Substitutions in a minibinder against UPF0102 protein SAMN06296020_103104

The target is UPF0102 protein SAMN06296020_103104, from Clostridiaceae.

Target sequence: MNQVTGKAGEQAALKHLIENGYQLVHRNYRCRLGEVDLIMRREKMLIFVEVKTRKSTQYGLPRESVTYAKQKKIYQIAQQYIQRYRINHLLFRFDVIEILCKNGEEQINHIENAFFFNG

Starting binder sequence: QSEELEEEADELAELVMEAIIPLIAEFYRENPGANFNIWYEFEVYADEGGELEVDLEIDADVDEEDEEVFERLRERVKRAVEEIVREERRRR

Modelled complex:
Amino acid sequence: MNQVTGKAGEQAALKHLIENGYQLVHRNYRCRLGEVDLIMRREKMLIFVEVKTRKSTQYGLPRESVTYAKQKKIYQIAQQYIQRYRINHLLFRFDVIEILCKNGEEQINHIENAFFFNG
Amino acid sequence: QSEELEEEADELAELVMEAIIPLIAEFYRENPGANFNIWYEFEVYADEGGELEVDLEIDADVDEEDEEVFERLRERVKRAVEEIVREERRRR
Repeated sequence: MNQVTGKAGEQAALKHLIENGYQLVHRNYRCRLGEVDLIMRREKMLIFVEVKTRKSTQYGLPRESVTYAKQKKIYQIAQQYIQRYRINHLLFRFDVIEILCKNGEEQINHIENAFFFNG
Repeated sequence: QSEELEEEADELAELVMEAIIPLIAEFYRENPGANFNIWYEFEVYADEGGELEVDLEIDADVDEEDEEVFERLRERVKRAVEEIVREERRRR
């Protein structure tokens, strides 16, 4: 269940980003610190994207932001990625894409600059 | 000095990344039904003679029908990186 929903949501997020002028750099980037769902580029910006898929029956405020622990993990992965590939000339930022599946339709909420990690 | 070599390695890595990104973007544009994951990894290092080299791997989890299309991308990426390395050596 979660596997199917998560993969479909990730694909929808990627399609949205490409349609909006982003270029795919890495998908499902893994290192020993963890995984980042999508790494995208737009102009001189490198964007690390966390994709969250929600079912229509989830209630309450849809503001479950990325937890502090997850933010720290993504930041550490981003630092390793930048060092690994010697990226010295791009700005970077962290985005969240929420995919809400409602009545067979997908609603995409792209949150730019969703967090800044200030340890 | 090794500081100069590191700066050259940084420049080479940037050139390699700038070559790979648009090739992958072109691939997805030309193959809009493709939803398979393209994965790549490279490292810039100095060989025994002090020349900078790039170790590149690119792969994907593709269905049988897409293997040939992906292999053409792999070859394009490999050639682009090899040309970049060759050009950087010529400039030294």

All structures and binding outcomes here are predicted, and none has been measured.

1. What happens when the starting binder, the first parent, takes the substitutions E14S and E43G? Computed binding goes down, and the parent stays. E14, in the binder's first helix, hydrogen-bonds to and rests against the target's H89, while E43, in its first strand, only grazes the target's R84. The variant cannot be placed reliably. Serine may be too short to reach the histidine and glycine may loosen the strand, but their effects cannot be separated.

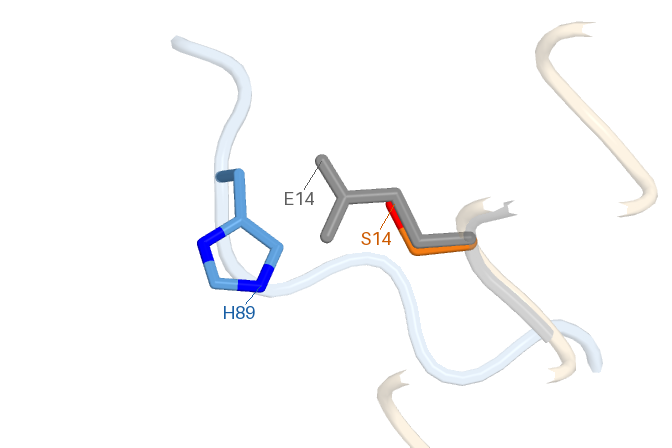
E14S is overlaid on the parent's pose, with the old side chain gray, the new one orange and the target's H89 blue. Throughout, dashed lines are the polar contacts of just the one model drawn; the text goes by what most predictions agree on, which may be fewer bonds.

2. How does the binder fare with L5D and F42A? Computed binding drops sharply, so neither is kept. The parent's L5 has no steady target contact, but its F42 lies against the target's Y85 and makes a backbone hydrogen bond to the target's R84. No dependable complex emerges for the variant. Losing the aromatic ring is a plausible cause, though aspartate could also disturb the first helix.

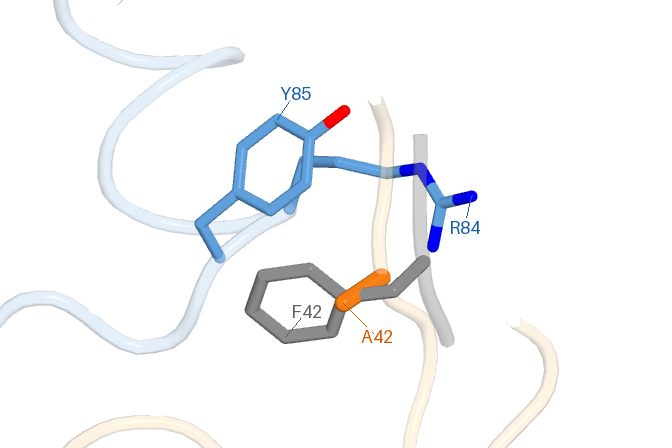
F42A is laid onto the parent's pose beside the target's R84 and Y85.

3. What do D10V and F36M do together? They send computed binding down and are dropped. The parent's D10, in the first helix, forms a salt bridge with the target's R86 and a hydrogen bond to its N88, whereas binder loop residue F36 just brushes the target's R27. Valine can make neither polar bond, which may explain the decline, but the variant's position is uncertain and F36M may contribute.

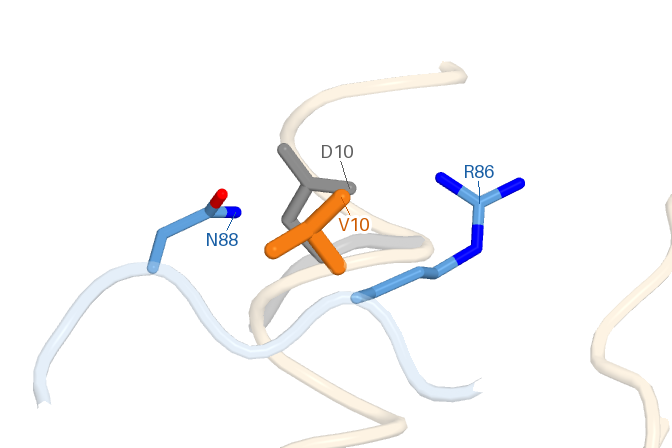
D10V appears on the parent's pose with the target's R86 and N88.

4. Which way does computed binding move with A9S and F42Y? It goes far down, and the parent is retained. The binder's A9 sits against the target's R86, and its F42 against the target's Y85. Each substitution adds a hydroxyl, which can be costly to bury without a partner. Either site might object to that, but there is no trustworthy model of the variant to show which.

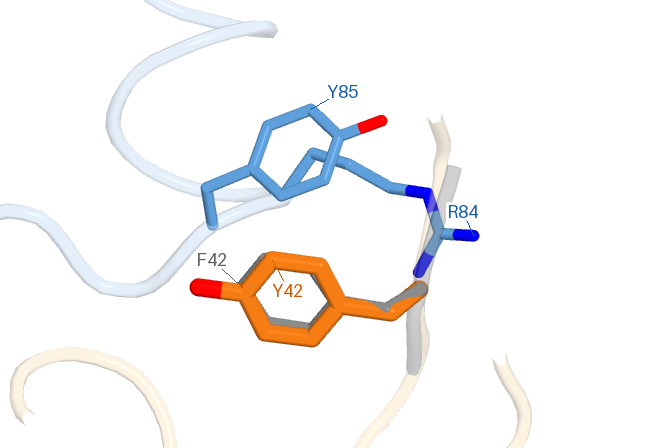
F42Y is superimposed on the parent's pose near the target's R84 and Y85.

5. What follows from N35D and Y40W? Computed binding goes up, and this variant becomes the parent. Like the tyrosine it replaces in the first strand, W40 touches the target's V25 and H26, hydrogen-bonds to the V25 backbone and uses its own backbone to bond to H26. Its larger ring also reaches the target's Y85. Binder loop residue 35 trades contact with the target's Q11 for a backbone hydrogen bond to its R27. The binder's I21 and A25 gain contacts with the target's R41 and Q23, respectively, and the binder's N37 bonds to the R27 backbone. Broader aromatic packing may help, though neither substitution is tested alone.

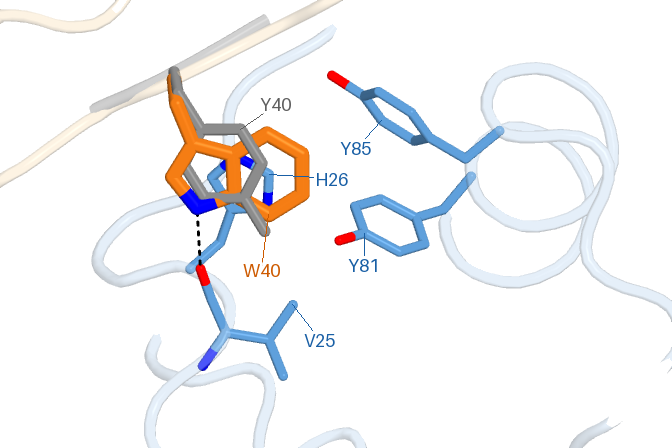
Y40W is shown with the target's V25, H26, Y81 and Y85.

6. What is the effect of E41R alone? Computed binding falls steeply, and glutamate stays. In this parent, strand residue E41 only skims the target's R84 and Y85, although it forms a salt bridge with R84 in the starting design. The variant finds no convincing placement. Repulsion between the new arginine and the target's R84 is a reasonable inference, so charge may matter even where contact is light.

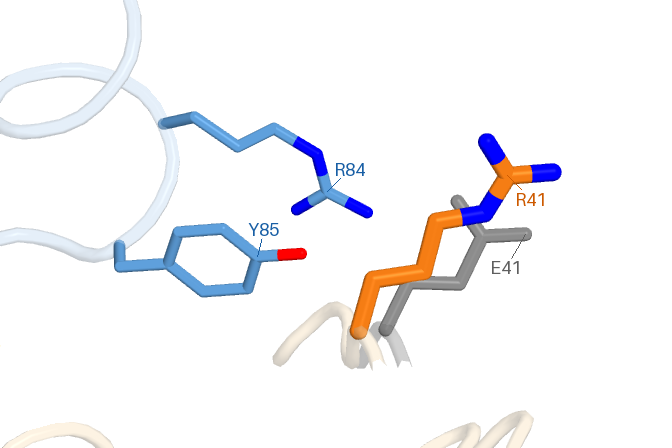
E41R is set on the parent's pose next to the target's R84 and Y85.

7. How do E18F and D35L compare with the parent? Computed binding is much lower, and both are discarded. In the binder's first helix, E18's salt bridge to the target's R41 gives way to phenylalanine packing against the target's R41 and L90. L35 has no steady contact to replace D35's backbone bond to the target's R27. Hydrogen bonds from the binder's N37 and F42 to the target's R27 and R84 also disappear, while its D10 gains packing against the target's R86. The added packing apparently fails to repay the lost polar bonds.

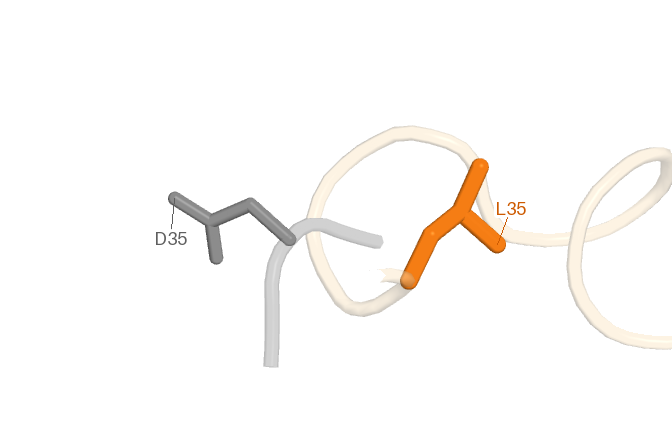
D35L is shown with the parent laid onto the new pose and no target residue near enough to draw.

8. Where do E18V and E41A take computed binding? A long way down, leaving the parent in place. Valine cannot reproduce the salt bridge from the binder's E18 to the target's R41, and alanine removes an acid lying at the fringe of the target's R84 and Y85. The variant's contacts are uncertain, but the loss of negative charge near target arginines could account for the result.

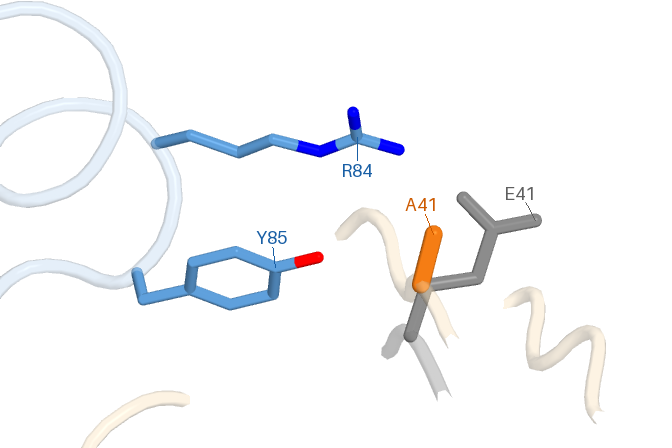
E41A is drawn with the target's R84 and Y85.

9. What does F42A do by itself? It lowers computed binding greatly and is not kept. The prediction settles on no reliable complex. Alanine could in principle still make the backbone hydrogen bond to the target's R84, so the missing ring against the target's Y85 is the likelier cause. This suggests that F42A could have been enough to cause the drop in trial 2.

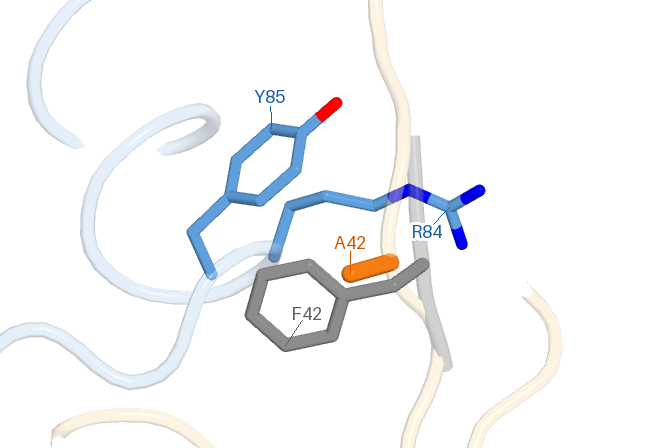
F42A is seen alongside the target's R84 and Y85.

10. How does the parent respond to A9L? Computed binding rises, and L9 is carried forward. Both side chains lie against the target's R86 from the first helix, but leucine may cover more of the arginine's hydrocarbon stem. The binder's V44 now meets R86 too. The gain comes even though the binder's I21 loses touch with the target's R41 and its D35 loses the backbone bond to the target's R27.

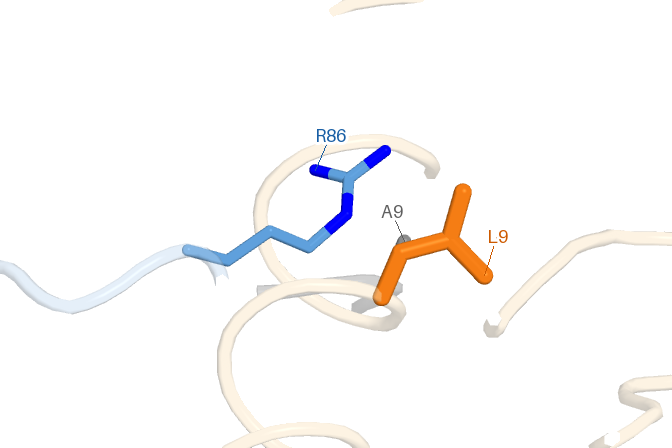
A9L is pictured with the target's R86.

11. What comes of pairing E18R with I21N? Computed binding plunges, and the parent stands. The binder's E18 pairs with the target's R41, and its I21, about a helical turn away, nestles against the target's Q23 and V25. The variant has no well-defined binding position. Arginine facing arginine and a polar amide replacing a hydrophobic contact are both plausible causes.

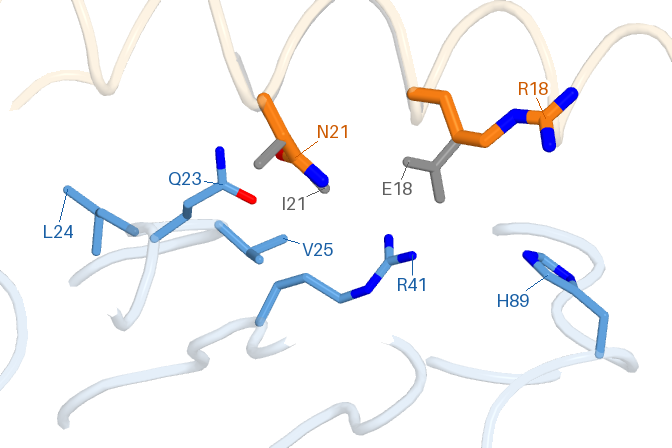
I21N and E18R are overlaid on the parent's pose with the target's Q23, L24, V25, R41 and H89.

12. What results from P22A and V81I? Computed binding goes up, and both pass into the new parent. The binder's P22 only grazes the target's Q23, and A22 has no steady contact. Binder position 81, in the second helix, has none before or after. Contacts from the binder's A25 and V44 to the target's Q23 and R86 are lost, so the interface does not explain the gain. Removing a helical proline or adjusting internal packing may steady the fold.

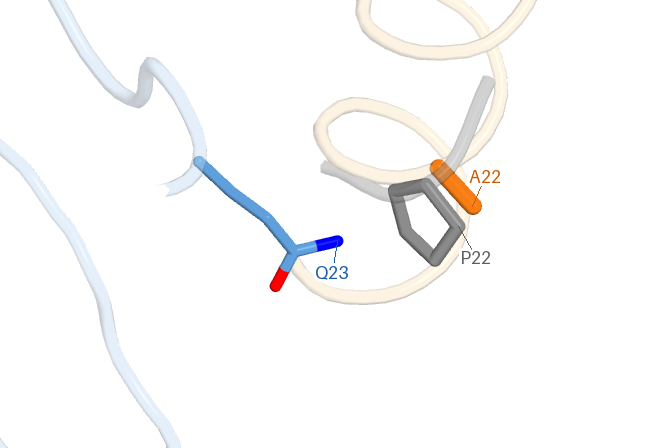
P22A is displayed near the target's Q23.

13. How do E6S and E14H affect computed binding? It stays about level, and the parent is kept. The binder's E6 forms a salt bridge with the target's R86, which S6 hardly reaches, and H14 gives up E14's contact with the target's H89. The binder's M17 also parts from the target's Y81. These contacts seem dispensable in this parent, perhaps because its D10 still pairs with R86.

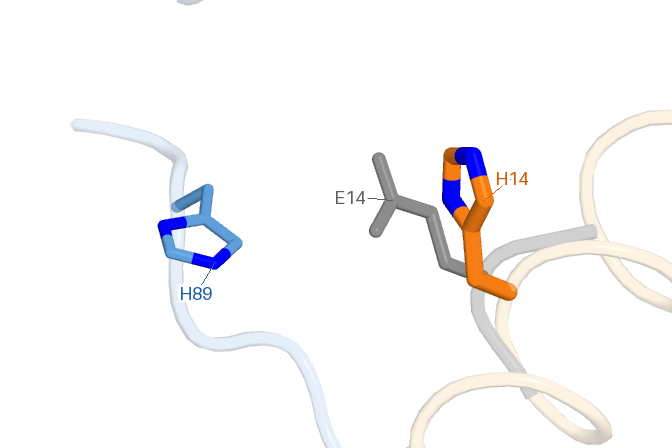
E14H is shown beside the target's H89.

14. What happens with E6Y and M17A? A large fall in computed binding rules the pair out. The parent's E6 pairs with the target's R86, and its M17 extends from the first helix onto the target's Y81, Y85 and I87. The variant cannot be positioned with confidence. Since trial 13 tolerates losing that salt bridge, suspicion falls on the shortened methionine, although a bulky tyrosine at binder position 6 could also interfere.

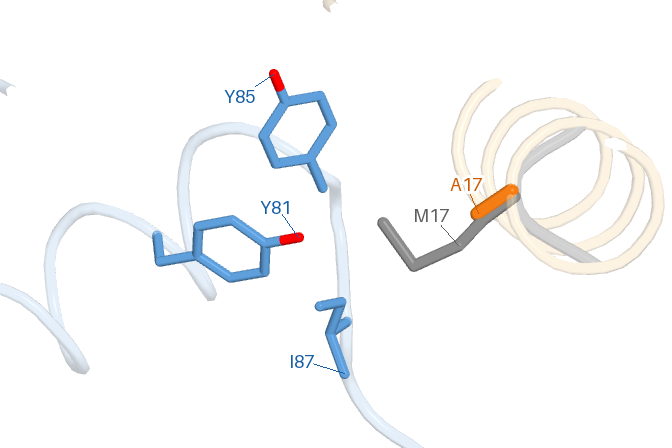
M17A is laid onto the parent's pose among the target's Y81, Y85 and I87.

15. How does the binder do with W40F and F42M? Computed binding goes down sharply, and neither is adopted. F40 keeps the packing against the target's V25 and H26 and the backbone bond to H26. It lacks tryptophan's ring NH, however, and loses both the hydrogen bond to the V25 backbone and contact with the target's Y85. M42 still touches Y85, but the binder's M17 leaves the target's Y81 and I87. Hydrophobic character alone seems insufficient for this pair of strand positions.

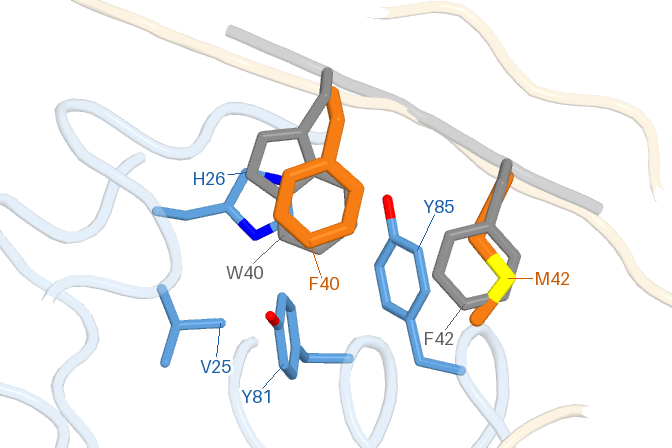
W40F and F42M appear with the target's V25, H26, Y81 and Y85.

16. What do I21F and E41A bring? They bring computed binding far down, so the parent remains. Its I21 fits against the target's Q23 and V25, and its E41 now forms a salt bridge with the target's R84. Phenylalanine may be too bulky for the first site, and alanine cannot supply the charge for the second. Without a reliable model of the variant, both readings stay open.

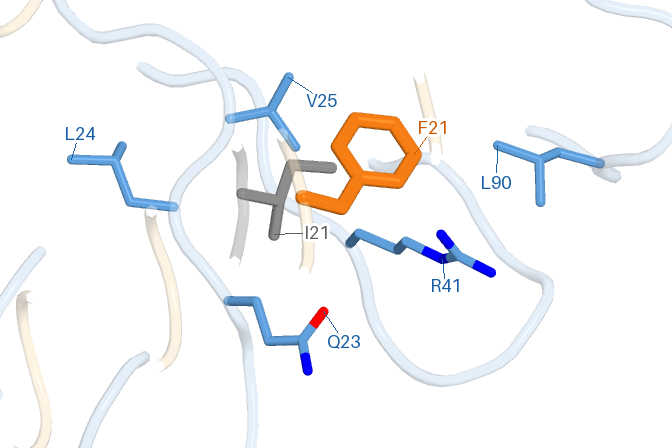
I21F is drawn among the target's Q23, L24, V25, R41 and L90.

17. Where does computed binding go with L9Q and N37F? It drops heavily, and both are set aside. The parent's L9 leans on the target's R86, and its loop residue N37 on the target's R27. No credible arrangement is predicted for the variant. Glutamine may cover the arginine stem less well, or phenylalanine may crowd the loop contact.

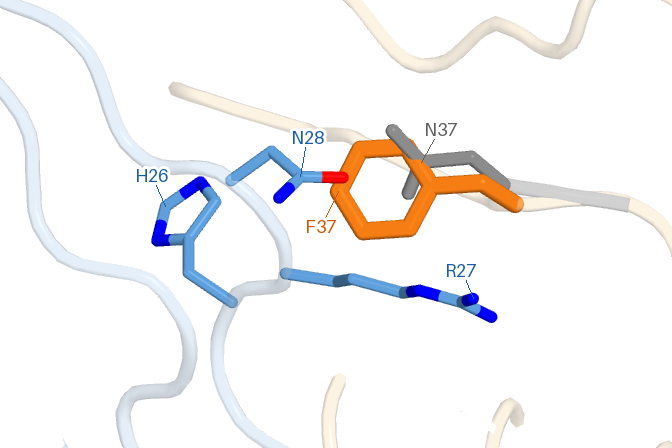
N37F is superimposed on the parent's pose by the target's H26, R27 and N28.

The best design is the parent from trial 12, which carries A9L, P22A, N35D, Y40W and V81I. Its computed binding is far above that of the starting binder, and its interface is predicted with confidence.

Final binder sequence: QSEELEEELDELAELVMEAIIALIAEFYRENPGADFNIWWEFEVYADEGGELEVDLEIDADVDEEDEEVFERLRERVKRAIEEIVREERRRR

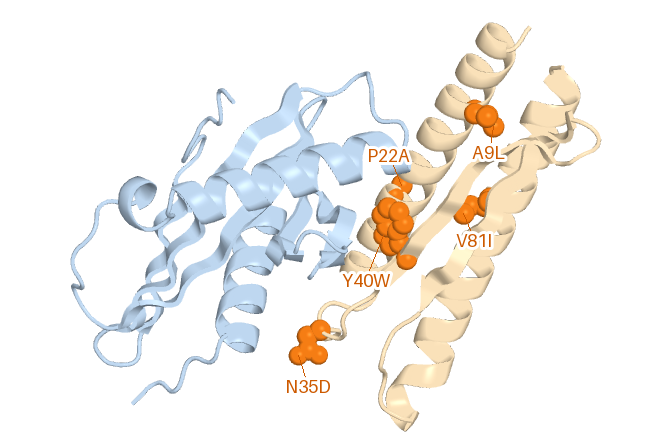
The whole final complex shows the target in pale blue and the binder in pale orange, with side chains that differ from the start as orange spheres.

The predictions favor a binder that gathers large hydrophobic side chains around the target's Y85. On the binder's first strand, that means tryptophan at 40, which also packs against and hydrogen-bonds to the target's V25 and H26, and phenylalanine at 42. On its first helix, it means methionine at 17. That helix also does best with leucine at 9 against the target's R86 and isoleucine at 21 against the target's Q23 and V25.

Around this center, the predictions favor acids facing arginines: the binder's D10, E18 and E41 opposite the target's R86, R41 and R84, respectively. The binder's N37 remains beside the target's R27, its E6 and E14 look more open to change, and its A22 and I81 may support the fold. Only binder positions 9, 41 and 42 are tested singly, so the other preferences are less certain. For predicted binding, the clearest things to avoid are arginine at 41 and alanine at 42. The paired trials also caution against removing the acids at 10 and 18, shortening 17, making 21 polar or bulky, and giving up the hydrogen-bonding ring at 40.